# Designing a minibinder against an AbiEi antitoxin

How can a small helical protein cover a hydrophobic patch while accommodating the charges around it? That is the problem posed by this site on AbiEi, a bacterial transcriptional regulator and antitoxin of a type IV toxin–antitoxin system. Phenylalanines and leucines offer surface to bury, but they lie near lysines and arginines, which are costly to remove from water.

Target sequence: MKRGEPFPITGFYALGTRTSVQKAISRLTQEGKVVRLRKGFYVRPKPLASLPSIKTTASAEQMAKAWAKRYGYKLVSQGQEAAYHLGFQTQTPMKKVFWSNGASTNFKIGNQVVEVRHVSNKKLLWKAKPEGIMLRAMLVTPPEAVDSSSLKKAIQRLSLTPAQTKEIAEKLSALSILSSWRNNLQKLKEIA

Starting binder, 64 residues in three helices: MSEEERERERFRRFLRRLYRKLKERGSIGLTEEEAAEAIIILLEFSEYVEDPLEYFRRELAELQ

Folding the sequences together gives this model.
Amino acid sequence: MKRGEPFPITGFYALGTRTSVQKAISRLTQEGKVVRLRKGFYVRPKPLASLPSIKTTASAEQMAKAWAKRYGYKLVSQGQEAAYHLGFQTQTPMKKVFWSNGASTNFKIGNQVVEVRHVSNKKLLWKAKPEGIMLRAMLVTPPEAVDSSSLKKAIQRLSLTPAQTKEIAEKLSALSILSSWRNNLQKLKEIA
Amino acid sequence: MSEEERERERFRRFLRRLYRKLKERGSIGLTEEEAAEAIIILLEFSEYVEDPLEYFRRELAELQ
């Protein structure tokens, strides 16, 4: 499913000279066969199923994901989004922010804006796995704001079994960056 | 024959045509027009494979 998915031009440099490829993509853009999203990134317009004469492109979030894939960066939702998802915080973030080990940048497509914020690799552990989501939620939440009821809710929202909960608690307890969370992590093991 | 197998065969035929032109020309570079055609075909083929450029490189080596 490639219509509506952003792609980097650099993937095509194996076809010939950079100049011939750049001219080819420029011509395809002029012809409306691809749309330039930003320098070096393009998308094939996707016809709307109910009205094919109307075509859509990519979201700013899809662009950020294509960027991360192009450069081999990790890309995860920011800690505040993780905290909201688990119920540690009640306020929905106003804009989409990703954490990455790539350089900080922004993506804007139409009215959509997505921020990418550079963070240390320790904050990116386990990427989108439950232990990674829990890690990032804890990194932005004071431990005293989270009681046993909130921990049980987080377990529920992640659909964790007792065995998974114990394993995750042990993995997180081993991290010095979460030293202030030791009491809550012990409680998490006991809930399991 | 599955749709994926038909698309692989279509892609292989395109590669043979392109390779023949490059060999006759004595050149390793595509013209602007050839590159535009190749980009579109690779984008269409990417619906059936995860890494179309790796597939392209492997198939081209087999034509040697």

All structures here are computed, and whether an edit strengthens, weakens or preserves binding is likewise calculated, not measured. Each trial is made on, and compared with, the best design so far, called the reference.

## Trial 1: L42Y/E44W

Predicted affinity following L42Y/E44W turns out lower. On binder helix 2, L42 lies against target F12 and L15, while E44 forms a salt bridge with target R44. The edits add bulk and remove that charge, but the variant cannot be placed reliably on the target, and neither edit can be blamed alone.

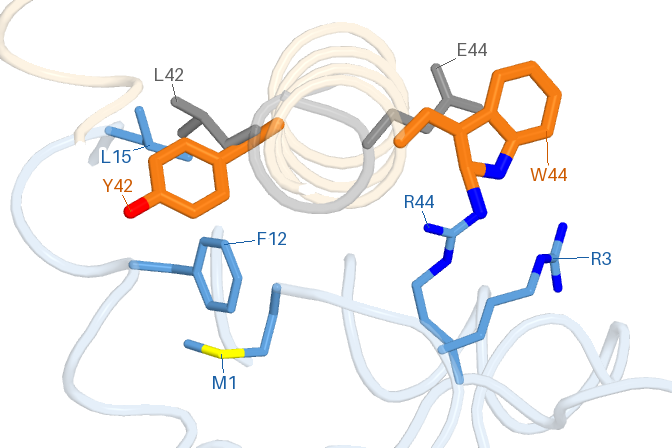
L42Y/E44W near target M1, R3, F12, L15 and R44, with old side chains gray, new ones orange and target residues blue. Each close-up shows one of several predicted models, with close polar atoms joined by dashes; the text goes by what most predictions agree on, which may be fewer bonds.

## Trial 2: E33A

With E33A, the binder is predicted to hold the target about as firmly. Glutamate and alanine at this helix 2 position both only graze target R27, suggesting that the charge contributes little. The starting design remains the reference.

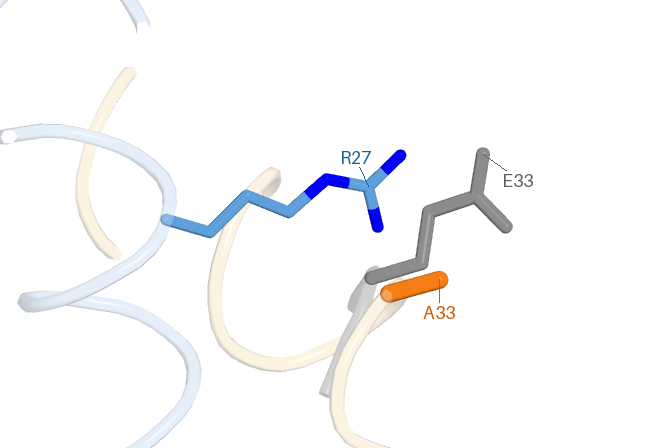
E33A beside target R27.

## Trial 3: I40S/L53A

Were the binder to take on I40S/L53A, the expected result would be weaker binding. Binder I40, on helix 2, rests on target L28, and L53, on helix 3, covers target G11. Shrinking both probably sacrifices hydrophobic burial, though no dependable binding arrangement emerges to confirm this.

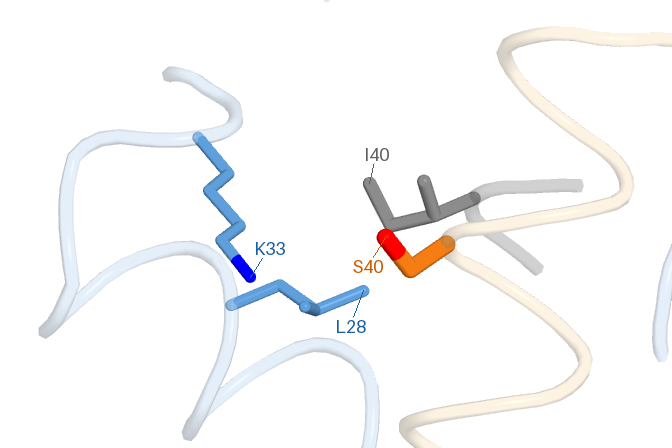
I40S near target L28 and K33.

## Trial 4: L42F/L53F

With L42F/L53F, the modelled complex seems far more tightly bound. Binder F42 keeps the leucine's contacts with target F12 and L15, while F53 reaches beyond target G11 to M1 and F12. Elsewhere, binder I39 meets target I25, and binder E47 hydrogen-bonds to the backbone of target R3.

Glycine has no side chain, so target G11 plausibly leaves room that a ring fills better than leucine does. The two edits share the credit, and both enter the reference.

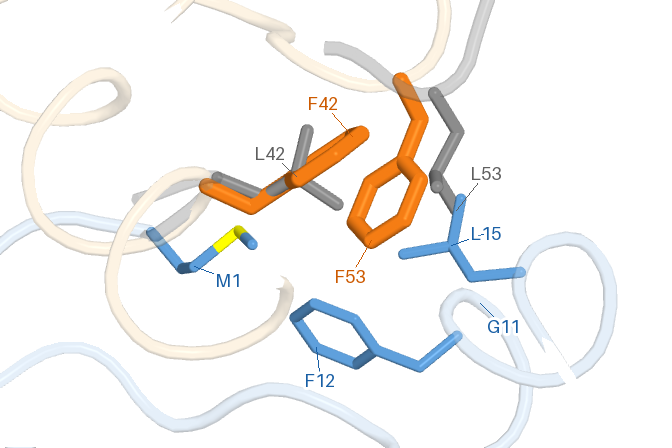
L42F/L53F with target M1, G11, F12 and L15.

## Trial 5: S46V

Given S46V, the variant is expected to fall far short of the reference. Binder S46, on helix 2, touches target M1 and hydrogen-bonds to its backbone. Valine has no hydroxyl for that bond and is branched, either of which might explain why the variant finds no convincing position on the target.

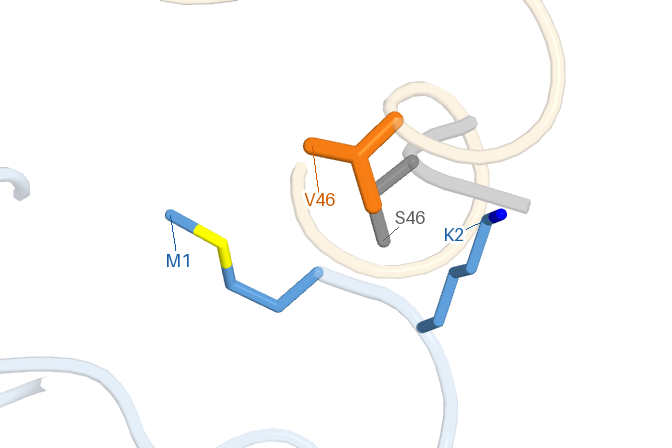
S46V beside target M1 and K2.

## Trial 6: V49I

Following V49I, the binder is predicted to bind less tightly. Neither side chain at this loop position contacts the target consistently, so direct contacts do not explain the result. The effect may be indirect, since binder I39, E44 and E47 lose their respective contacts with target I25, R44 and K2.

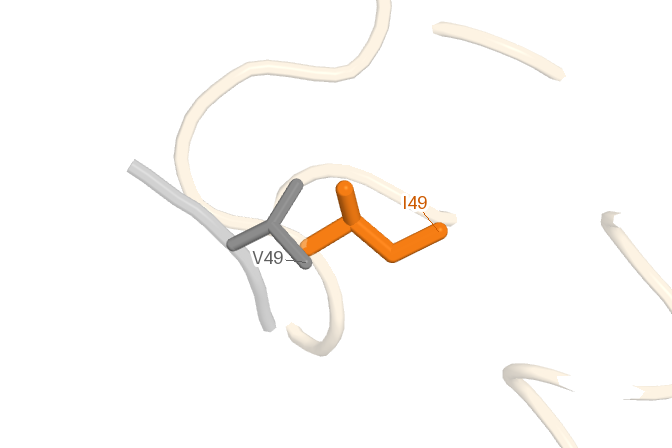
V49I, with no target residue near enough to draw.

## Trial 7: E44L

Computed affinity following E44L turns out much lower. Leucine cannot replace the salt bridge from binder E44 to target R44, and the bound arrangement becomes uncertain. Together with trial 1, this suggests that a hydrophobic side chain is a poor substitute for the acid here.

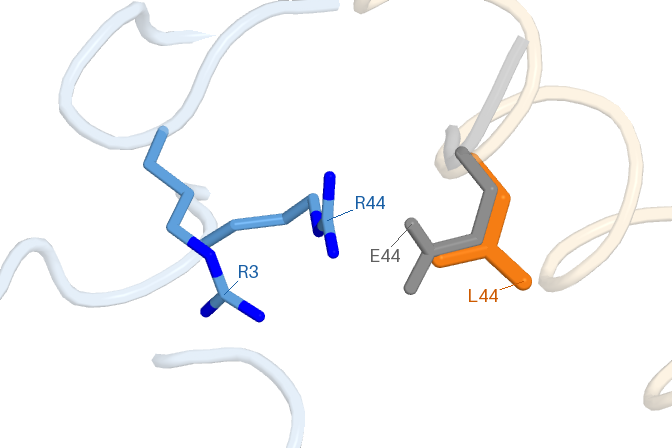
E44L near target R3 and R44.

## Trial 8: A36E

With A36E, the binder is modelled as holding the target less firmly. On helix 2, A36 sits against target A24 and L28. Glutamate keeps those contacts and adds a salt bridge to target R27, but also approaches the like charge of target E31. Binder I39, E44 and F56 lose contacts with target I25, R44 and L15, respectively. Repulsion or extra bulk apparently outweighs the new bridge.

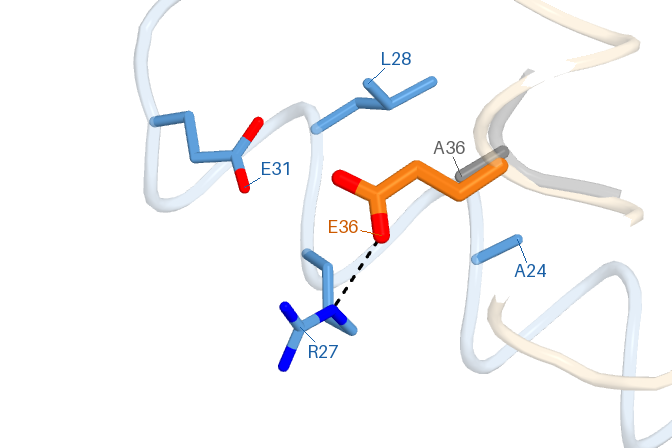
A36E among target A24, R27, L28 and E31.

## Trial 9: I40D

Were the binder to adopt I40D, the prediction would be reduced binding. Binder I40 lies against target L28 and K33, whereas aspartate makes only a salt bridge with K33. That ion pair seemingly does not repay the lost packing.

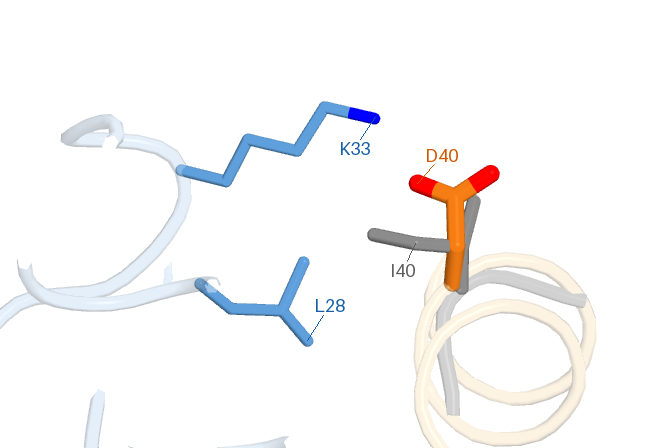
I40D beside target L28 and K33.

## Trial 10: I28A

With I28A, the computed complex seems more tightly bound. Isoleucine in this binder loop only brushes target L15, and alanine only brushes target G16 and T17. The larger changes are elsewhere: binder L18 and L22, on helix 1, now meet target L15, and binder L30 forms a backbone-to-backbone hydrogen bond with it.

In exchange, binder L30 loses a hydrogen bond to target S20, and binder I39 and F42 part from target I25 and L15, respectively. The smaller side chain may let the binder settle differently around L15. I28A joins the reference.

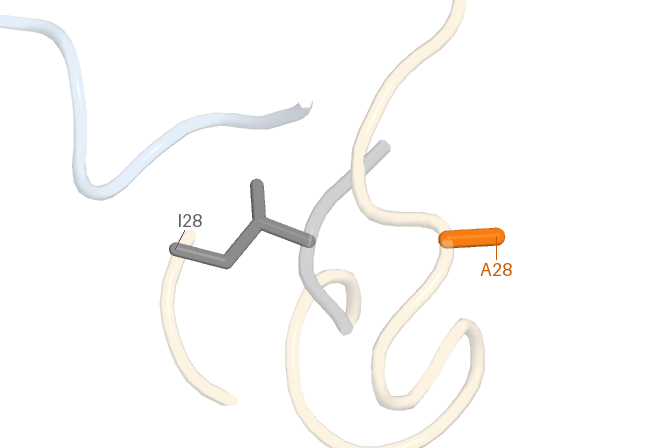
I28A, with the old binder laid onto the new pose and no target residue near enough to draw.

## Trial 11: A28N/F53L

Given A28N/F53L, the variant is expected to bind less well than the reference. Binder N28 gains a backbone hydrogen bond with target T17. L53 still touches target M1, G11 and F12, but misses F7, which the ring reaches. Binder L43 and S46 also lose their backbone-to-backbone bonds with target M1. This fits a preference for phenylalanine at 53 without isolating it.

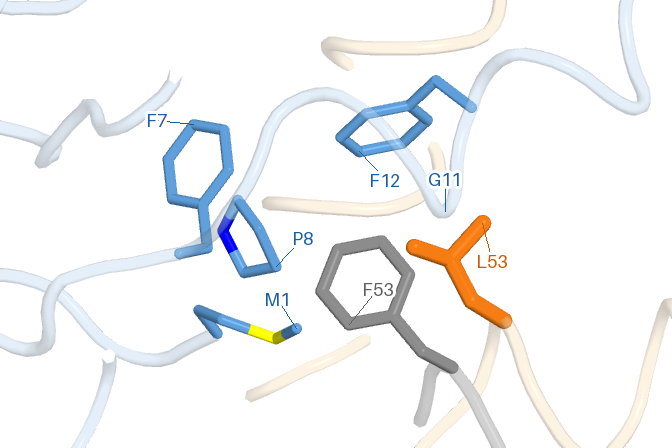
F53L with target M1, F7, P8, G11 and F12.

## Trial 12: I40L/E47L

Following I40L/E47L, the binder is predicted to bind far less tightly. Local contacts hardly explain this: binder L40 retains target K33 and adds L28, while L47, in a loop, still touches target K2. Amid gains and losses elsewhere, binder D51 gives up its salt bridge to target K69. Removing an acid near K2 may matter, but the edits are not separated.

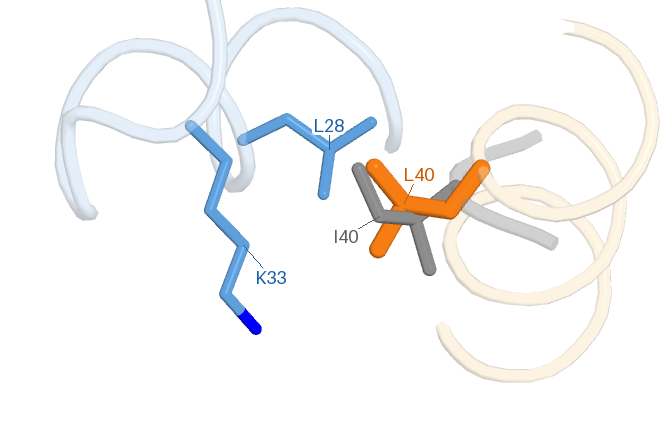
I40L near target L28 and K33.

## Trial 13: I40E/V49I

Predicted affinity following I40E/V49I is essentially unchanged, and the reference stays. Binder E40 keeps the packing against target K33 and adds a salt bridge to it, while position 49 still lacks a consistent contact. Glutamate's length may permit what aspartate's does not. However, V49I is unfavorable alone on an earlier reference, so opposing effects could be cancelling.

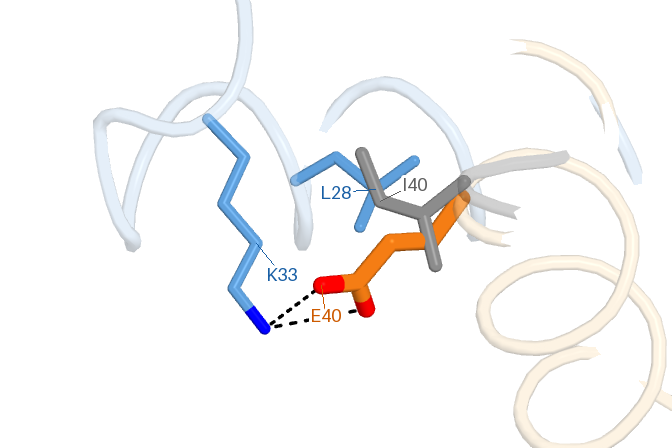
I40E beside target L28 and K33.

## Trial 14: F56H

With F56H, the binder is expected to hold the target much less firmly. On helix 3, F56 covers target A14 and L15, whereas histidine merely skims A14. Binder I39 also loses target L15, and the backbone-to-backbone bonds with target M1 disappear. A smaller, more polar ring appears ill suited to this nonpolar surface.

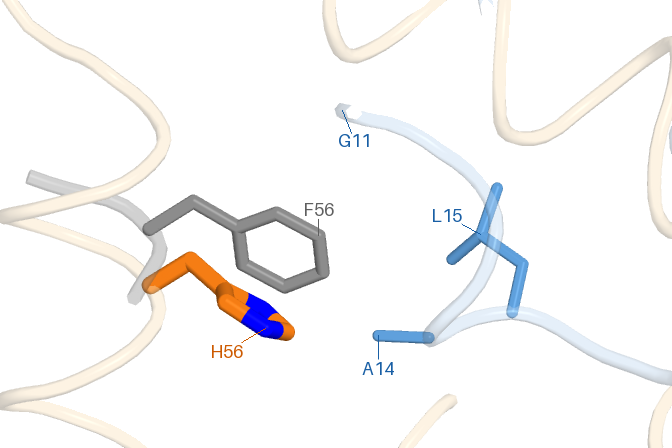
F56H near target G11, A14 and L15.

## Trial 15: L30M/I39W

Were the binder to take on L30M/I39W, the computed result would be a large loss of binding. Binder L30 touches and hydrogen-bonds to target L15 from a loop, while I39, on helix 2, fits among target F12, L15 and L28. Tryptophan may be too large for that space, but the variant has no trustworthy bound model, and methionine could also contribute.

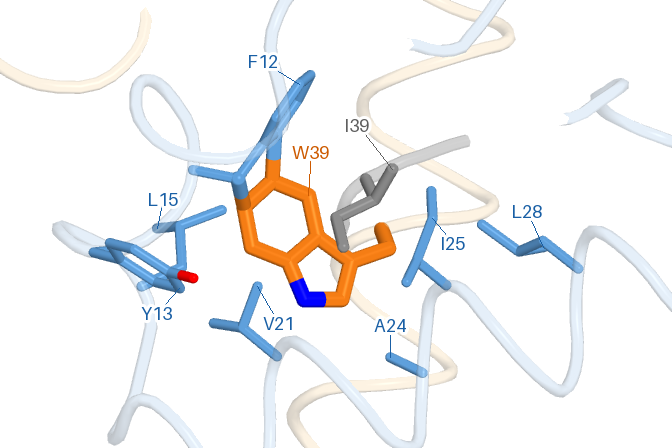
I39W among target F12, Y13, L15, V21, A24, I25 and L28.

## What this target wants from a binder

The best design carries I28A/L42F/L53F and is predicted to bind far better than the start, with a confidently modelled interface.

Final sequence: MSEEERERERFRRFLRRLYRKLKERGSAGLTEEEAAEAIIIFLEFSEYVEDPFEYFRRELAELQ

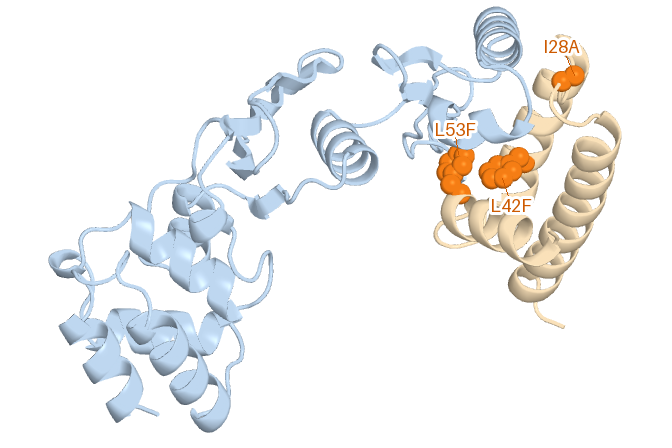
The final complex, with the target pale blue, the binder pale orange and the side chains changed by I28A/L42F/L53F as orange spheres.

The predictions favor a hydrophobic center around target F12 and L15, supplied by binder L18, L22, L30, I39, F42, L43, F53 and F56. They favor phenylalanines at 42 and 53, judged as a pair, phenylalanine over histidine at 56, and small side chains at 28 and 36.

Around that center, they favor binder S46 hydrogen-bonding to target M1, and acids near the target's positive charges: binder E32 and D51 pair with target R27 and K69. Binder E44 also seems worth keeping, although its salt bridge is absent from the final model. Position 40 appears to suit a side chain long enough to lie against target K33.

The predictions disfavor hydrophobic replacements at binder 44 and 46, and the pairs L30M/I39W and I40L/E47L. They also warn against gaining a salt bridge at the cost of packing, as with A36E and I40D.